A tryptophan on a strand of the bacterial protein MepB marks the site addressed here, along with a phenylalanine and loops bearing lysine, arginine and glutamate.

The target sequence: MTDLPQELITAIEQVYKPAGMTLTQEAQREPESAEYEACRLGLDDHEVVFRVAKTTPTKIGQFVTLWKRPTSVSEIAPFDTGDGIAFVVVSVADDTHRGQFVFDQKILAAKGVMSIDGVGGKRAIRVYPPWVRPVAKQAIRTQQWQLKYFLALEQNGSADADQVRRLFGK

The starting minibinder: QQQEEDDEDEEDEILQKVLTAKNAEEFFALAAKYFGKNFESLMKELLSMGFDFENMTPDEYVDAFQQALLIAQQ

All structures and binding verdicts here are computed; none is measured. Each variant is made from the incumbent, the best design so far, and compared with it. Mutations are always in the binder.

In the binder's opening loop, Glu5 hydrogen-bonds to the target's Lys137 backbone, while Glu8 rests on its Lys59 and Asp9 grazes it. Leu69, in the fourth helix, brushes target Thr58. Is a variant with aspartate, isoleucine, tyrosine and tyrosine in place of Glu5, Glu8, Asp9 and Leu69, respectively, a downgrade?

Yes, a large predicted downgrade, with no dependable binding pose. Removing two acids near target lysines may weaken the attraction.

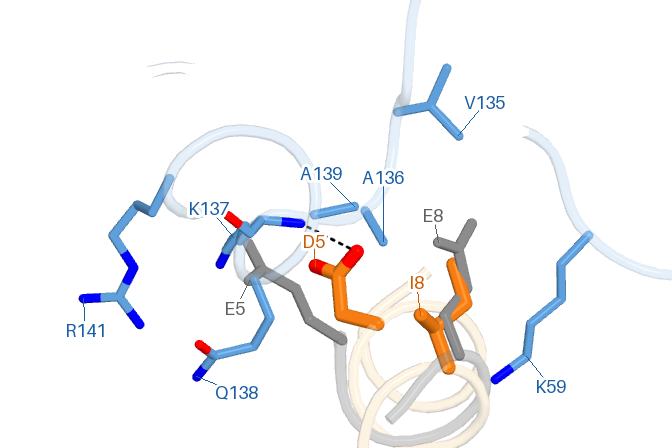
Aspartate 5 and isoleucine 8 near target Lys59 and Lys137, with old side chains gray, new ones orange and the target blue. Throughout, dashed lines are the polar contacts of just the one model drawn; the text counts only contacts that most of the models share.

First-helix Glu11 hydrogen-bonds to target Thr58 and touches Lys59; fourth-helix Gln66 and Leu70 lean on target Pro57. Should arginine in place of Glu11, asparagine in place of Gln66 and lysine in place of Leu70 boost binding?

No, expect a steep decline. The model cannot place the binder reliably, perhaps because the added positive charges face a basic loop.

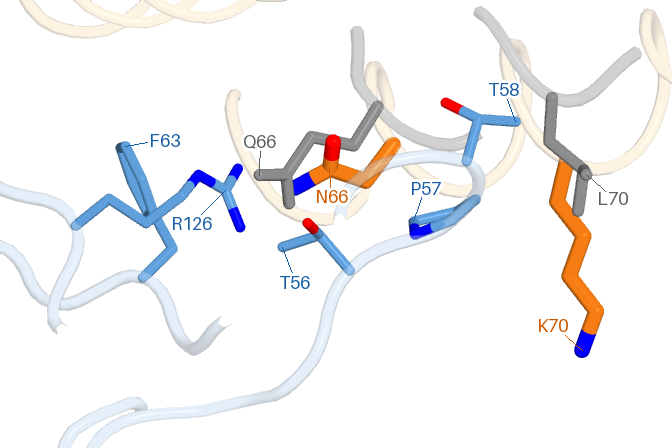
Asparagine 66 and lysine 70 near target Thr56, Pro57 and Thr58.

Asp12 forms salt bridges with target Lys59 and Arg126. In the fourth helix, Pro58 sits against target Trp67 and Ile76, and Asp59 hydrogen-bonds to target Ser33, Thr65 and Trp67. What do glutamate, tryptophan and leucine in place of Asp12, Pro58 and Asp59 do to the interaction?

They loosen it greatly in the prediction, leaving the pose uncertain. Leucine cannot make those hydrogen bonds, and tryptophan may be too bulky.

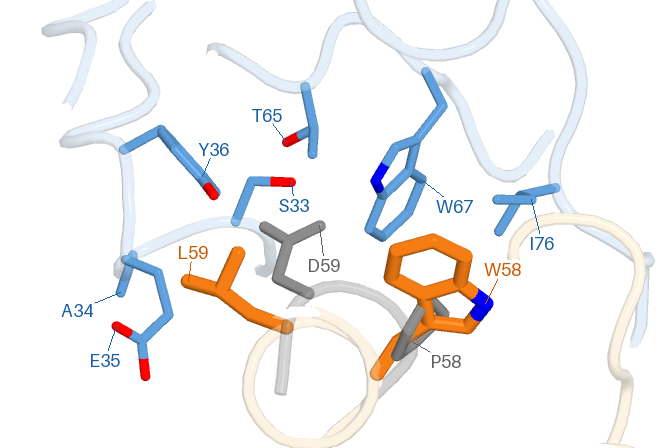
Tryptophan 58 and leucine 59, overlaid on the earlier pose, near target Thr65 and Trp67.

Gln2 has no steady partner, Leu19 lies against target Thr65 and Arg123, and loop residue Lys22 pairs with target Glu75. Is a variant with leucine, glutamine and leucine in place of Gln2, Leu19 and Lys22 predicted to bind more strongly?

No, it appears far weaker, with no credible pose. Sacrificing both nonpolar packing and a salt bridge could explain this.

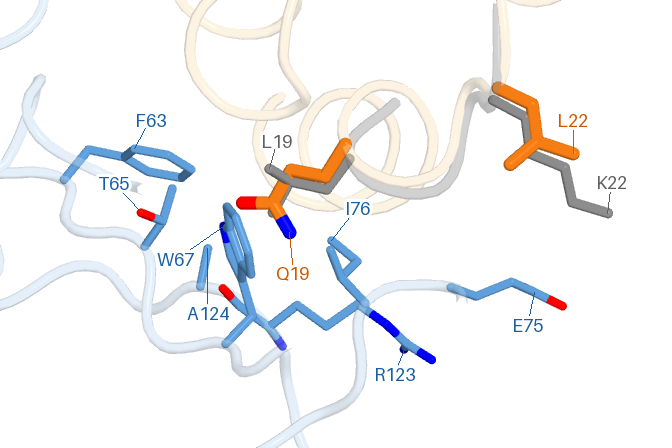
Glutamine 19 and leucine 22 near target Thr65, Glu75 and Arg123.

Gln16 hydrogen-bonds to the backbone of target Arg123 and Ala124. Is binding better with glutamate in place of Gln16, aspartate in place of Glu5 (the Lys137 contact) and threonine in place of Asp59 (the Trp67 contact)?

No, it is predicted to be worse. Glu16 gains a salt bridge to Arg123 but loses Ala124, and Asp5 holds nothing. Thr59 bonds to target Glu35 instead of its three former partners, plausibly a poor trade.

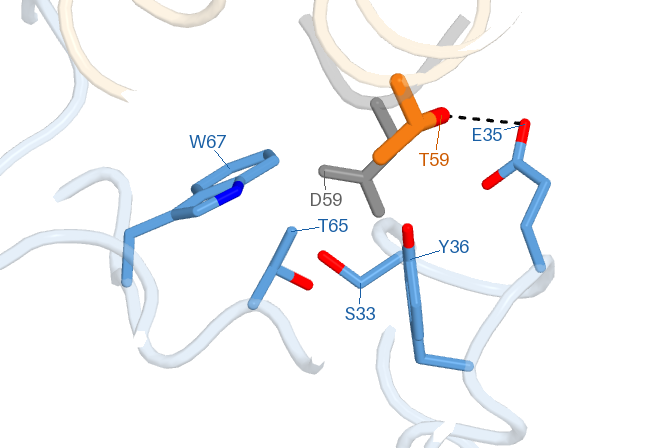
Threonine 59 near target Ser33, Glu35, Thr65 and Trp67.

What affinity change is expected from tyrosine in place of the unengaged Gln2, aspartate in place of Glu5 and methionine in place of Glu8, the last two touching target Lys137 and Lys59?

A large decrease, with no trustworthy pose. Asp5 recurs in losing variants and may be too short, though it is never tested alone.

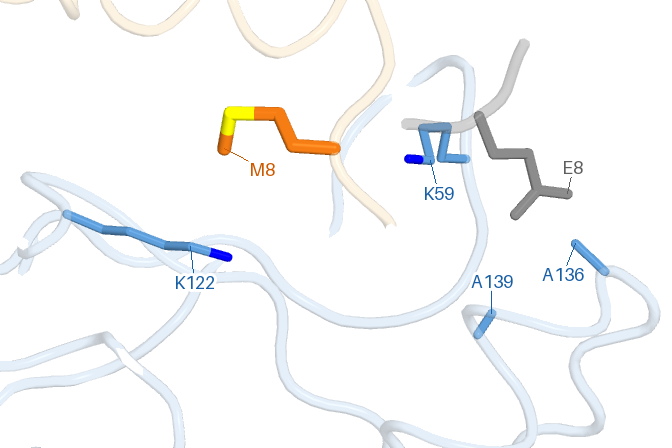
Methionine 8, overlaid on the earlier pose, near target Lys59 and Lys122.

Loop residues Asp6 and Asp7 have no steady partners; Asp63 pairs with target Lys54 but sits near the like-charged Glu35. Do proline, glutamate and glutamate in place of Asp6, Asp7 and Asp63 amount to a downgrade?

No, a predicted upgrade, and the new incumbent. Glu63 keeps the salt bridge and rests against Glu35, possibly easing repulsion. The loop also shifts, with Asp9 now pairing with target Lys59 and Glu8 reaching target Gln138.

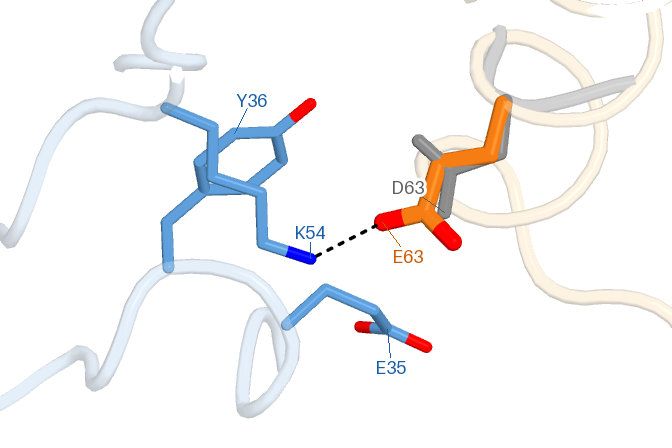
Glutamate 63 near target Glu35, Tyr36 and Lys54.

Gln2 and Gln3 are unengaged, Glu60 lies near the target's Glu35, and Leu70 touches its Pro57. Should we expect a boost from tyrosine, valine, glutamine and alanine in place of Gln2, Gln3, Glu60 and Leu70?

Yes, a boost is predicted, and this becomes the incumbent. Gln60 hydrogen-bonds to Glu35, so relief of repulsion is the likeliest reason. Ala70 still reaches Pro57, while Tyr2 and Val3 find no steady partner.

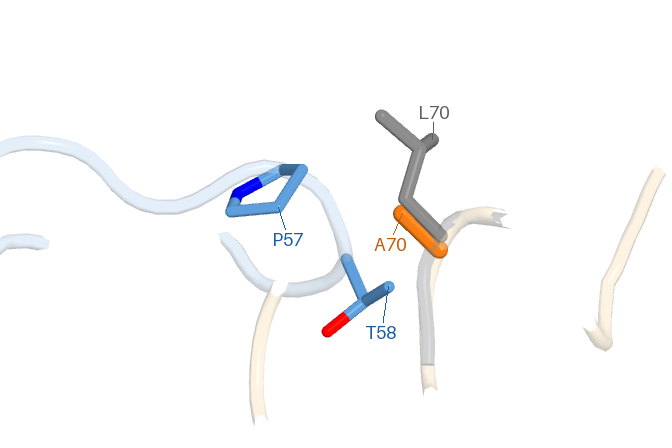
Alanine 70 near target Pro57 and Thr58.

Asp9, Gln60 and Glu63 hold target Lys59, Glu35 and Lys54, respectively. What do glutamate in place of Asp9, asparagine in place of Gln60 and valine in place of Glu63 do to the interaction?

Nothing notable in the prediction, so the incumbent stays. Asn60 keeps the hydrogen bond, but two salt bridges disappear. They may be dispensable, or offset by less acid near Glu35.

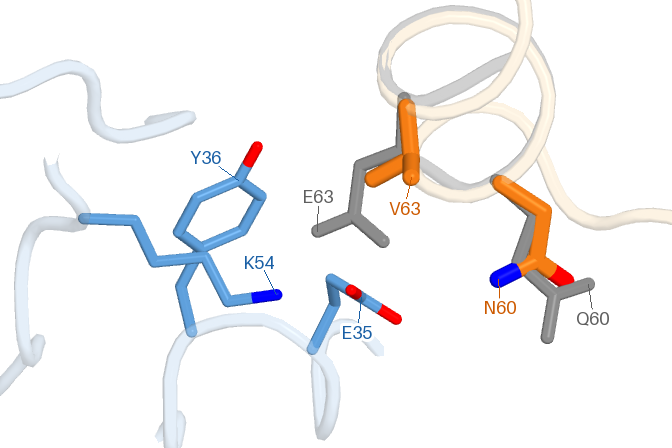
Asparagine 60 and valine 63 near target Glu35 and Lys54.

Asp59 retains its three hydrogen bonds, Val62 touches target Phe63, and Gln66 touches target Thr56. Are phenylalanine, leucine and tyrosine in place of Asp59, Val62 and Gln66 predicted to strengthen binding?

No, binding appears much weaker, and the pose is unresolved. Three larger side chains may crowd this face, and phenylalanine cannot replace aspartate's hydrogen bonds.

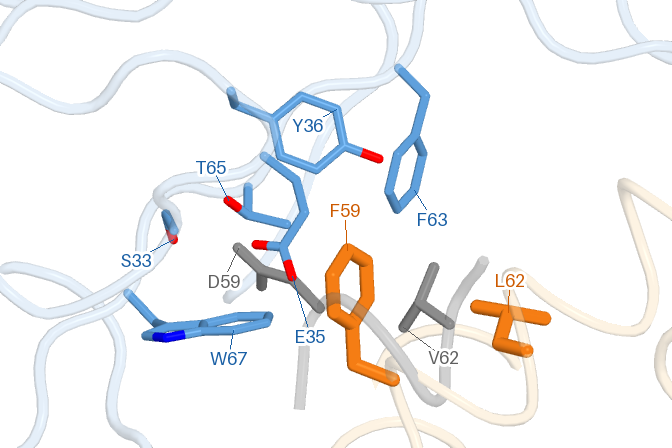
Phenylalanine 59 and leucine 62 near target Phe63, Thr65 and Trp67.

Glu7 and Glu8 bond through their backbones to target Gln138, and Glu8 pairs with target Lys122. Glu11 holds target Thr58, and Pro58 meets Trp67. Is binding better with aspartate, proline, aspartate and glycine in place of Glu7, Glu8, Glu11 and Pro58?

No, it is computed to be much worse. Pro8 finds new contacts, but both aspartates only skim the target and Gly58 loses hold. The smaller residues probably cannot span the gaps.

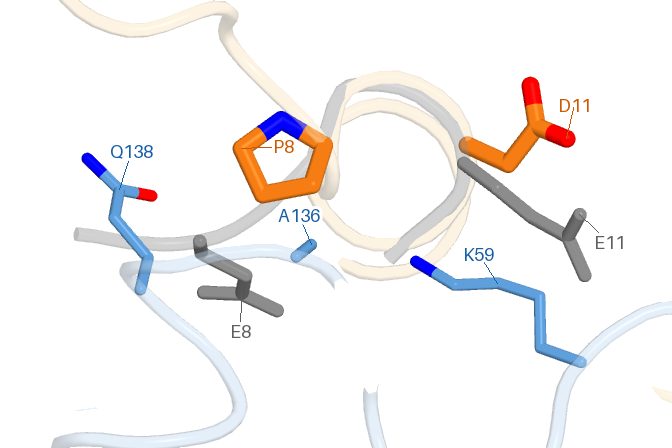
Proline 8 and aspartate 11 near target Lys59 and Gln138, with the old binder overlaid on the new pose.

Glu7 bonds to target Gln138, Leu19 nestles among target Thr65, Ile76 and Arg123, and Gln60 bonds to target Glu35. What affinity change is expected from asparagine, arginine and methionine in place of Glu7, Leu19 and Gln60?

A large decrease, without a convincing pose. Arg19 would bring positive charge into a snug spot beside Arg123, a plausible cause.

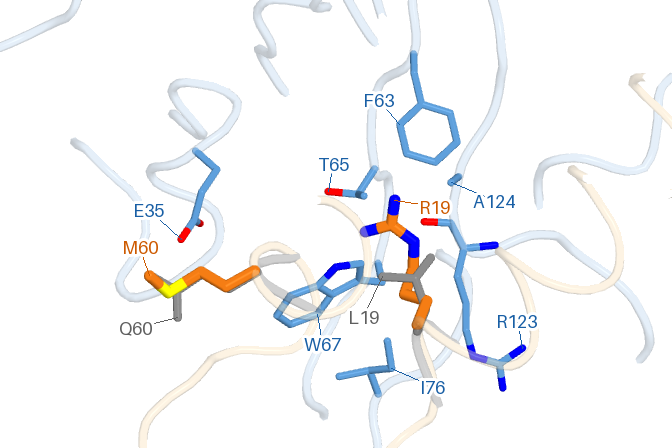
Arginine 19 and methionine 60, overlaid on the earlier pose, near target Glu35 and Arg123.

Glu8 pairs with target Lys122, Leu15 lies on target Phe63, and Gln16 bonds to the target's Arg123 and Ala124 backbone. Is a variant with methionine, methionine and asparagine in place of Glu8, Leu15 and Gln16 a downgrade?

No, a predicted upgrade that becomes the incumbent. Met8 rests on Lys122 and Met15 on Phe63; Asn16 keeps both bonds and adds packing on Ala124. Asp12 loses its Lys59 salt bridge but touches Phe63, and Leu19 reaches target Trp67, suggesting a closer-seated helix. Met8 and Tyr2, both from an earlier losing variant, are evidently tolerable here.

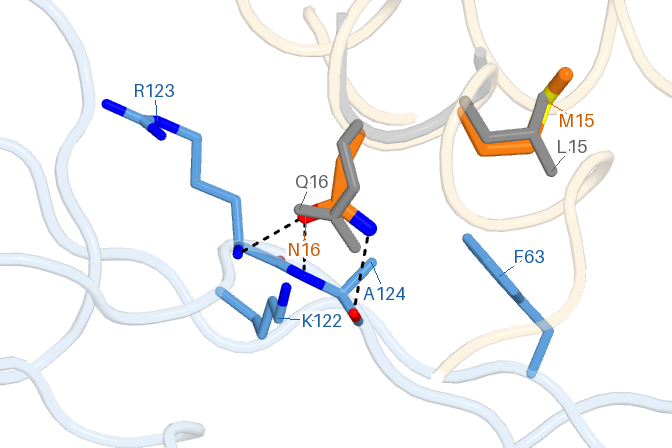
Methionine 15 and asparagine 16 near target Phe63, Arg123 and Ala124.

Glu5 now pairs with target Arg141, Gln60 bonds to target Glu35, and Leu69 and Gln73 border target Thr58. Should lysine, methionine, valine and asparagine in place of Glu5, Gln60, Leu69 and Gln73 boost binding?

No, expect little change; the incumbent stays. Lys5 lets go, Met60 merely leans on Glu35, and Val69 and Asn73 graze Thr58. Position 60 may need neutrality more than a hydrogen bond.

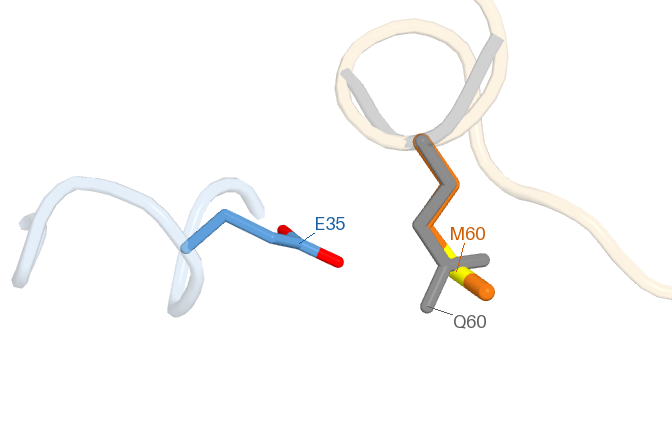
Methionine 60 beside target Glu35.

Glu5 holds target Arg141, Asp9 and Glu11 meet target Lys59, and Pro58 meets target Trp67. What do aspartate, glutamate, arginine and lysine in place of Glu5, Asp9, Glu11 and Pro58 do to the interaction?

They loosen it sharply in the model, and no reliable pose emerges. Glu9 was tolerated earlier, so suspicion falls mainly on the new positive charges, near target Lys59 and Arg69.

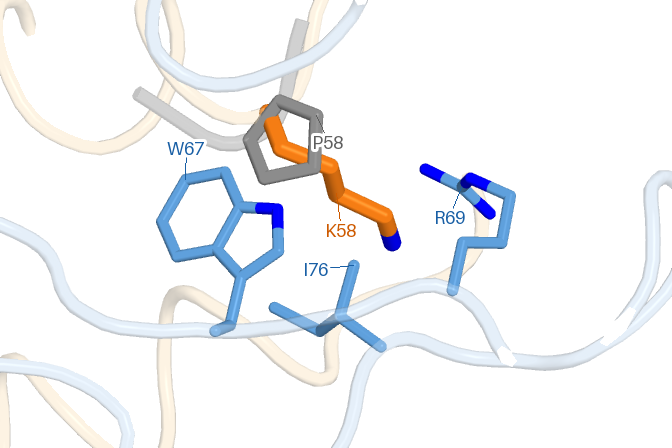
Lysine 58 near target Trp67, Arg69 and Ile76.

Glu5, Asp9 and Asp12 pair with target Arg141, Lys59 and Arg126, while Gln73 touches target Thr58. Is a variant with lysine, glutamine, asparagine and lysine in place of Glu5, Asp9, Asp12 and Gln73 predicted to bind more strongly?

No, it appears far weaker and adopts a different pose. Of the four, only Asn12 keeps steady contact, bonding to target Arg123. Lys5 was tolerated before, so losing Asp12's charge or several acids together seems likelier to matter.

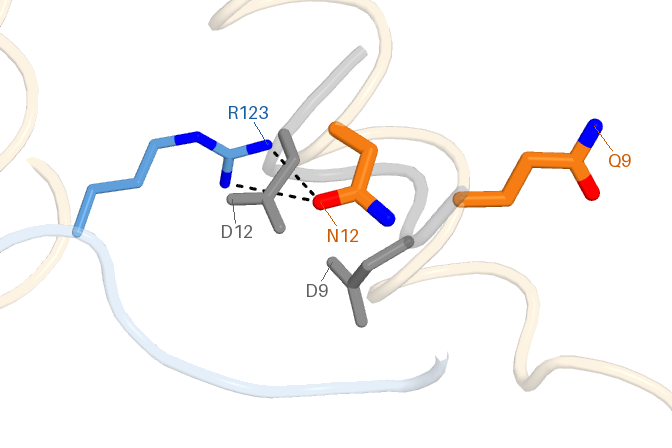
Glutamine 9 and asparagine 12 with target Arg123, the old binder overlaid on the new pose.

The best design is the incumbent that introduced Met8, Met15 and Asn16, predicted to bind far better than the start: QYVEEPEMDEEDEIMNKVLTAKNAEEFFALAAKYFGKNFESLMKELLSMGFDFENMTPDQYVEAFQQALAIAQQ

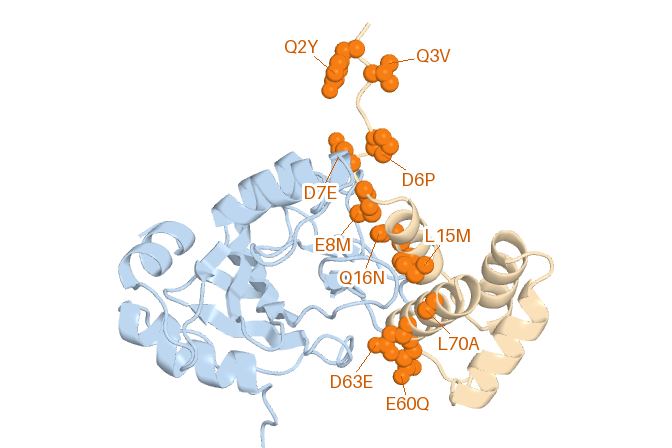
The final complex, with the target pale blue, the binder pale orange and changed side chains as orange spheres.

The predictions favor two helices sharing the target's Phe63 and Trp67, though grouped mutations make individual credit tentative. On the binder, they favor nonpolar side chains at 15, 19 and 62, proline at 58, and aspartate at 59 for its three hydrogen bonds. An amide at 16 suits the target's exposed backbone, Glu11 and Asp12 suit its Lys59 and Arg126, and a neutral residue at 60 suits its Glu35. Binder positions 63, 69 and 70 appear more forgiving. The predictions disfavor positive charge at 11, 19 or 58, bulky replacements at 58 and 59, and stripping several acids from the face that meets the target's basic residues.